# Tuning a minibinder against a Bacteroidota sigma factor sensor

The target is a Bacteroidota sensor of an ECF-type sigma factor, possibly just one domain of it: MKTFKIKTVLLLAFISLSGITFSQPMGPPPKGKQAQRQEKKENIEAMKVAFITSKLDLTPEEAQKFWPVYNQFTEKMHELRKKRRQDEREAKQNFEEMTDKEAEQAIDNDLAVRQKELDLQKEYNTKFKTVLPLKKVAKLYHAEEQFKMVLLKKLKDKPER

The starting binder has 63 residues: MSFPYYSDQEYDEIFERILRERLKELAEEAAKRGTPESRERYEERKKEIYEEVKVYYEFIWSI

The two are predicted to dock like this:
């Protein structure tokens, strides 16, 4: 019987942690905090633009053509990833009560969304090649991962107040 | 195509660890002071830390 109790405790802890981390949509923040959140997002966006422009050594002409395409890509990809994360949260919350058919549908849906993410990536890889030299397109994907590391380091560093 | 440095699950675990570590540090600082103002500031700072980590986490998903 200890296995059953351990399994139940782990499930409850996981749900609670997901609730405090990022798995549930939050309502709009209080007014003052909404402006603060928006400013922080704009600062991170400016950091991303500066970082990627520098890492790819974009010329002004390349940057002018690249950024509209890249922004369109990230907007579309964000919506797909948001959907996949929402579907994952729902599946985790309902797992113990799922029928086999519902579980199959959840698996198939996850695969379908992942396929859409790959298809979108392939589509925009083609578009990036029309506005950048091929080696800079390859550098883009490395620069994206490097920027994620910059964000993690910034969060890990103790804030100066 | 470059390989992601971390899986989606690993990013989740990393952000959750960062949140816990920052909240632990905050709790240790609050314990040293123990004044009413320190306790009120502590609750406000908890919310600020959560919101900051959440903004960065959501931004990662846009990349």
């Amino acid at each position: 019987m200890k296995t059953f109790k351990i399994k139940t405790v782990l499930l409850l802890a996981f749900i609670s942690l997901s609730g405090i981390t990022f798995s549930q949509p939050m309502g709009p923040p209080p007014k003052g905090k909404q402006a603060q959140r928006q400013e922080k997002k704009e600062n991170i966006e400016a950091m991303k633009v500066a970082f990627i422009t520098s890492k790819l050594d974009l010329t002004p002409e390349e940057a002018q053509k690249f950024w509209p395409v890249y922004n369109q890509f990230t907007e579309k990809m964000h919506e797909l990833r948001k959907k996949r994360r929402q579907d994952e949260r729902e599946a985790k919350q309902n797992f113990e009560e799922m029928t086999d058919k519902e579980a199959e549908q959840a698996i198939d849906n996850d695969l379908a969304v992942r396929q859409k993410e790959l298809d979108l990536q392939k589509e925009y890889n083609t578009k990036f090649k029309t506005v950048l030299p091929l080696k800079k397109v390859a550098k883009l994907y490395h620069a994206e991962e490097q920027f994620k590391m910059v964000l993690l380091k910034k969060l890990k560093d103790k804030p100066e107040r | 195509m470059s390989f992601p440095y971390y899986s989606d699950q690993e990013y989740d675990e990393i952000f959750e660890r960062i949140l816990r570590e920052r909240l632990k540090e905050l709790a240790e600082e609050a314990a040293k002071r123990g004044t009413p103002e320190s306790r009120e500031r502590y609750e406000e700072r908890k919310k600020e830390i959560y919101e900051e980590v959440k903004v960065y986490y959501e931004f990662i998903w846009s990349i």

The site is mostly helical, with nonpolar target residues (I44, M149, L151, L152, L155) among many charged ones. The binder meets it with an N-terminal loop and two helices. All structures and binding effects here are predicted by computer, not measured in a laboratory.

Each candidate is made from the baseline, the best design so far, and compared with it. Swaps always name binder residues.

## The two helices

The first candidate is R22->N/F59->M. R22 only grazes target L155 and P159, while F59 rests on target I44, E45 and K48. Computed binding stays about level, and the baseline stands. N22 finds no lasting partner, and M59 lies against target K41 and I44, so a flexible nonpolar chain seems able to replace the ring.

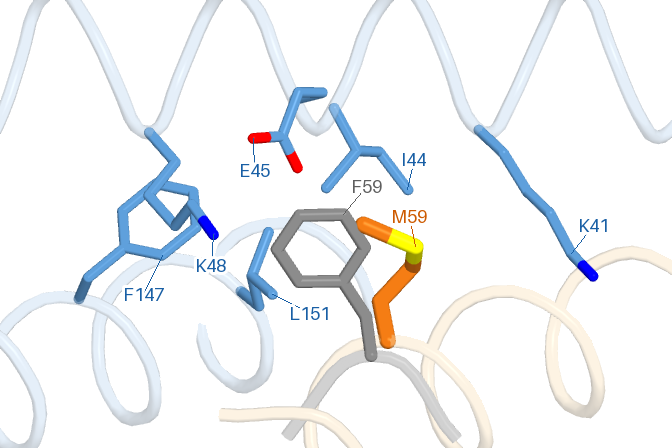
F59->M near target K41, I44, E45 and K48, with the old side chain gray, the new one orange and target residues blue. The close-ups each come from a single predicted structure, whose polar contacts are dashed; a bond that most other predictions lack is treated as absent in the text.

In Y50->F/V55->I, Y50 starts out hydrogen-bonded to the backbone of target I20 and T21, and V55 touches target R37 and K40. The candidate ranks about the same and is set aside. F50 meets target S18 and T21, and I55 meets target R37 and K41. The tyrosine hydroxyl appears dispensable.

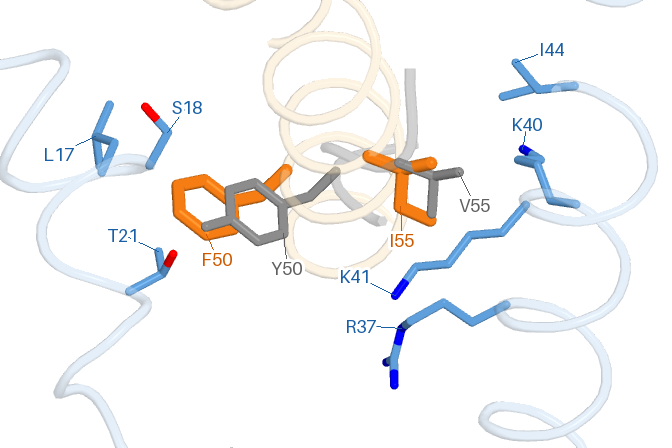
Y50->F/V55->I with target S18, T21, R37, K40 and K41.

## The N-terminal loop and its partners in helix 2

S2->P/V55->I repeats the swap beside target R37 and K40, and replaces a serine that hydrogen-bonds to the backbone of target Y141 and H142. This is a better predicted binder and becomes the baseline. The binder shifts, P2 settles against target Q121 and Y141, and I55 keeps the valine's partners. Proline may stiffen the loop while adding nonpolar surface, but neither swap is tested alone.

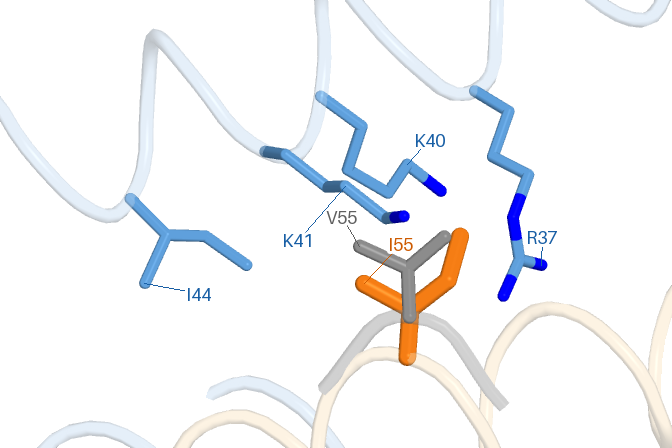
V55->I beside target R37, K40, K41 and I44.

Next comes M1->S/P4->A, where M1 leans on target E144 and P4 skims target E145. The prediction hardly moves, so neither swap is kept. Both new residues make only glancing contact, suggesting the old side chains contribute little.

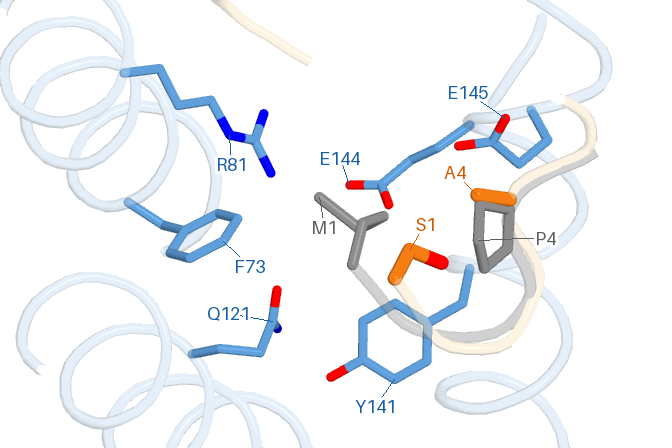
M1->S/P4->A near target Y141, E144 and E145.

Y6->F/E52->Q changes a ring lying on target M149 and a glutamate that touches target L155 and forms salt bridges with target K40 and K158. It ranks level with the baseline, which stays. The M149 and L155 contacts survive without the bridges. Exposed charge pairs often add little, because water competes for them.

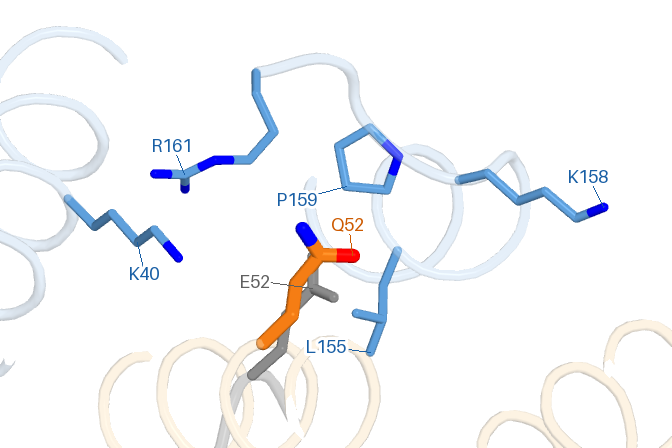
E52->Q with target K40, L155 and K158.

In Y5->I/K54->E, Y5 covers target E145, Q146 and M149, and K54 sits near the like charge of target R37. Expected affinity is essentially unchanged, and the pair is dropped. In a shifted pose, I5 retains the backbone hydrogen bond to E145 and the M149 contact, while E54 pairs with R37. The contacts do not explain why relieving that repulsion brings no net gain.

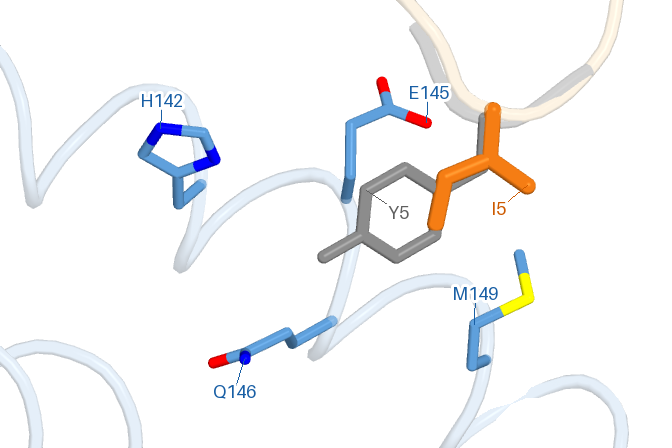
Y5->I beside target E145, Q146 and M149.

## Helix 1 and neighboring surfaces

D8->G/D12->K replaces two aspartates: D8 bridges to target R84, and D12 touches target K7. The candidate comes out behind in the prediction and is discarded. Neither new residue holds a contact, and the binder moves. Removing acids near a basic surface could be responsible, as could glycine loosening the helix; the pair does not separate these effects.

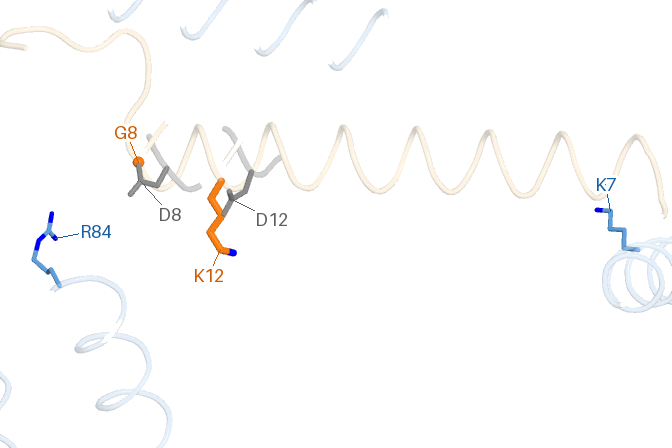
D8->G/D12->K with target K7 and R84.

F3->K/Y11->M alters two aromatics. F3 lies on target Y141 and H142, while Y11 hydrogen-bonds to target E145 and covers K148, M149 and L152. Computed binding is about the same, leaving the baseline in place. K3 just brushes E145, but M11 still reaches L152, now joined by binder Y6. That nonpolar cover may be enough.

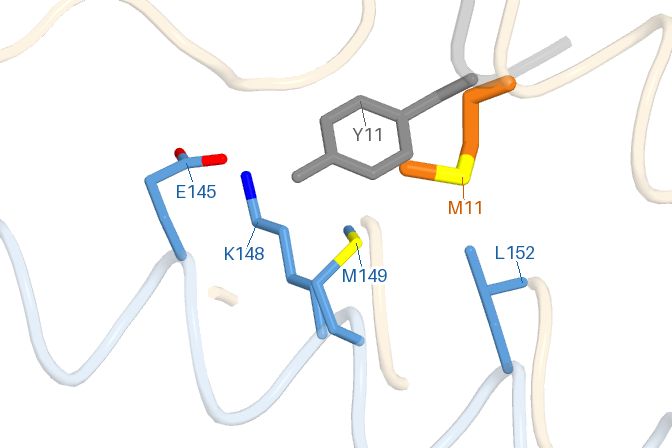
Y11->M facing target E145, K148, M149 and L152.

With E48->R/F59->Y, the old glutamate barely reaches target K33, and F59 sits on target I44, E45 and K48. The candidate ranks neither higher nor lower and is not retained. R48 has no stable partner, while Y59 adds hydrogen bonds to target E45 and K48. The pose shifts and binder I63 loses its backbone bond to target R81, perhaps offsetting the additions.

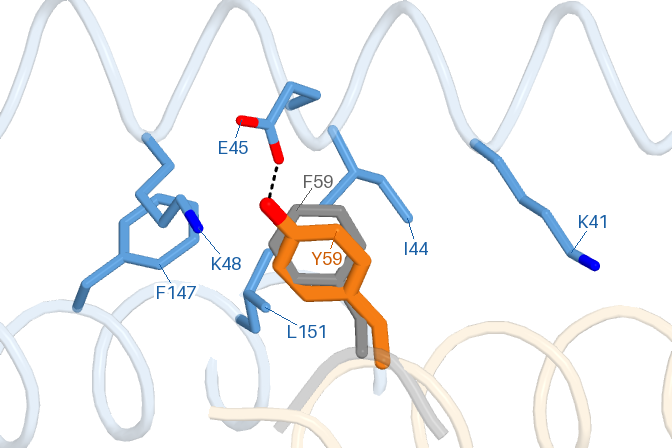
F59->Y among target I44, E45, K48 and L151.

## The target's C-terminal tail and the binder's second helix

E25->R changes a helix 1 residue with no persistent target contact. The swap is expected to enhance affinity and enters the baseline. R25 hydrogen-bonds to the backbone of target K156 and K158 and forms a salt bridge with target E160, which binder R22 now also engages. Arginine's long reach and positive, hydrogen-donating tip probably suit the tail's carbonyls and acid.

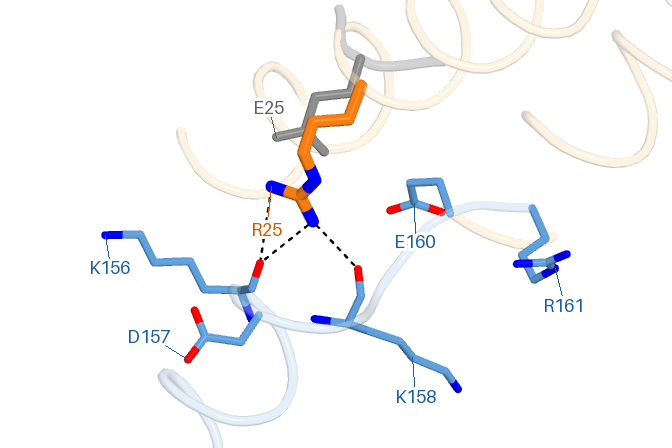
E25->R beside target K156, K158 and E160.

In Y50->L/V53->T, the outgoing residues rest on target F22 and L155, respectively. Predicted binding holds steady, and the baseline is unchanged. L50 only grazes target L10, and T53 scarcely meets L155. Binder R22 now lies against L155, which may compensate.

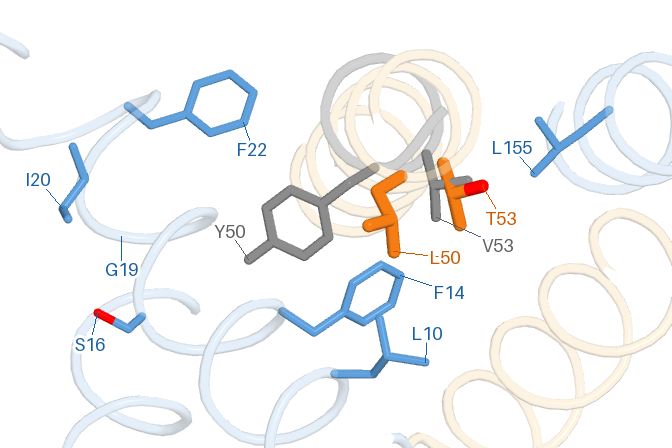
Y50->L/V53->T near target L10, F22 and L155.

R45->H/S62->A replaces an arginine hydrogen-bonded to the backbone of target R161 and a serine touching target H78. It is an equivalent predicted binder and goes no further. H45 lies along target E160 and R161, and A62 stays on H78, so neither original polar group seems essential.

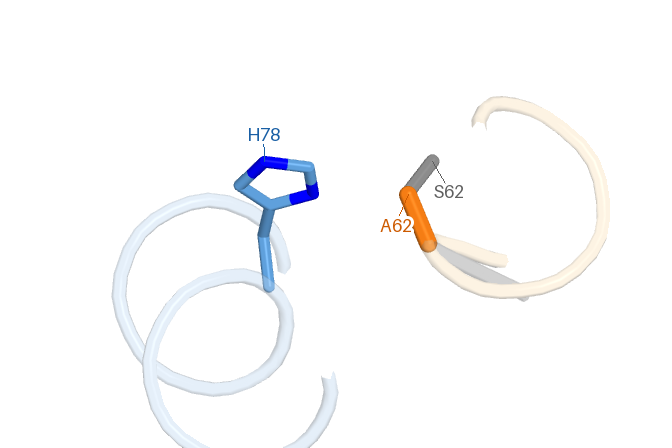
S62->A next to target H78.

## Along the target's E145–L155 helix

Y11->D replaces the tyrosine that bonds to target E145 and spans K148, M149 and L152. Computed binding goes down sharply, and the swap is rejected. D11 holds no contact, the binder shifts, and binder P2 and Y5 lose interactions too. Since methionine is tolerated here, the likely problem is putting a short, charged group by a nonpolar patch and the acidic E145.

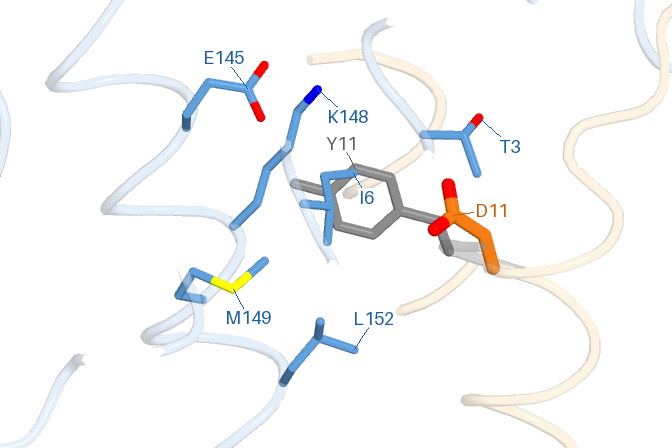
Y11->D with target E145, K148, M149 and L152.

In E44->N/Y56->K, E44 pairs with target K33, and Y56 nestles against target I44, L151 and L155. This candidate ranks far lower and is abandoned. The pose changes, N44 is unpartnered, and K56 keeps L155 but sits near the positive charges of target K40 and K158. Lost packing and repulsion plausibly explain the fall, though the missing K33 bridge may contribute.

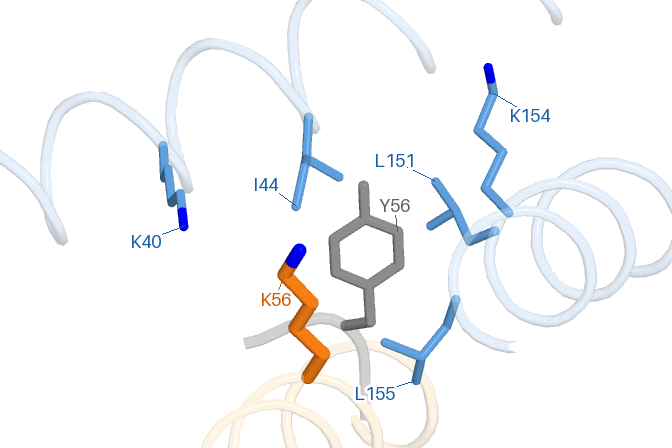
Y56->K among target K40, I44, L151 and L155.

## The rim of the interface

P4->E/E58->Y changes residues that merely skim target E145 and R37, respectively. The prediction is much the same, so the baseline remains. E4 touches E145, and Y58 brushes target T21, F22, Q24, P25 and H78. Such light contacts apparently add little.

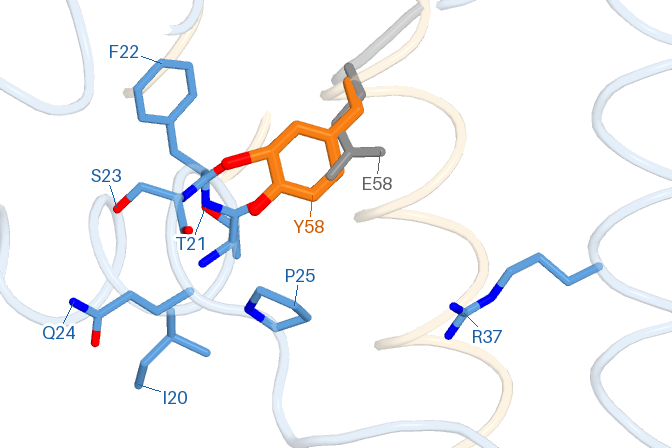
E58->Y near target T21, F22, Q24 and P25.

In M1->G/E29->L, M1 rests on target E144 and E29 has no regular partner. The candidate comes out ahead in the prediction and becomes the baseline. G1 makes a backbone hydrogen bond to E144, while L29 lies against target E160 and R161. Leucine may cover the carbon portions of those side chains without repelling E160, but either swap could carry the gain.

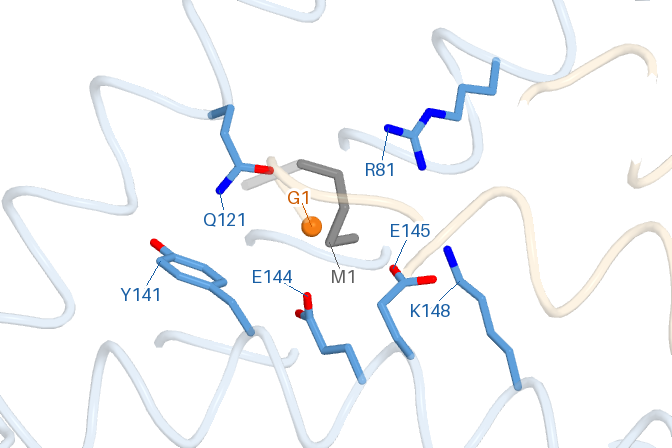
M1->G near target Y141, E144 and E145.

## Tyrosines on both helices

Y11->D/Y57->F again takes Y11 from target E145, K148, M149 and L152, and also changes the ring touching target F22. The pair is expected to reduce affinity and is left out. In a shifted pose, D11 bridges to K148 and F57 meets target L152 and L155, while binder F15 loses both leucines. A salt bridge seems a poor substitute for nonpolar cover at position 11.

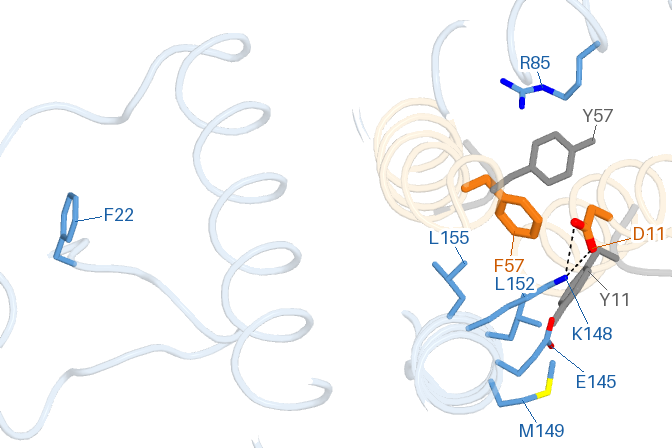
Y11->D/Y57->F with target F22, K148, L152 and L155.

## The whole interface

The best design carries M1->G/S2->P/E25->R/E29->L/V55->I. It is a far better predicted binder than the start, with a confidently modelled interface.

Its sequence is: GPFPYYSDQEYDEIFERILRERLKRLAELAAKRGTPESRERYEERKKEIYEEVKIYYEFIWSI

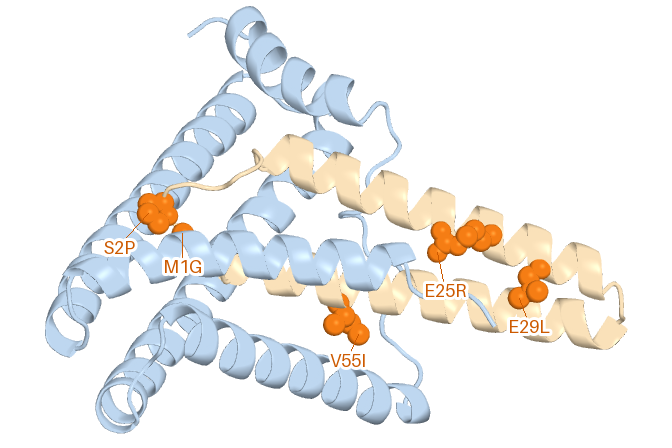
The final complex, with the target pale blue, the binder pale orange and side chains that differ from the start as orange spheres.

The predictions favor nonpolar cover over target M149, L151, L152 and L155. Binder position 11 suits a sizeable uncharged residue, tyrosine or methionine, alongside I14, F15 and I18, which contact the target but were never varied. Tyrosine at 56 appears worth keeping, while 59 accepts phenylalanine, tyrosine or methionine against target I44.

At the target's tail, the clearest predicted gain comes from arginine at binder position 25. Leucine at 29, glycine at 1, proline at 2 and isoleucine at 55 are favored too, though only as members of pairs. On similarly paired evidence, aspartates at 8 and 12 are best retained, facing target R84 and R85.

The predictions argue most strongly against aspartate at 11 and, with less certain attribution, lysine at 56. They also suggest not counting on an extra hydrogen bond or salt bridge, especially one gained at the cost of nonpolar packing.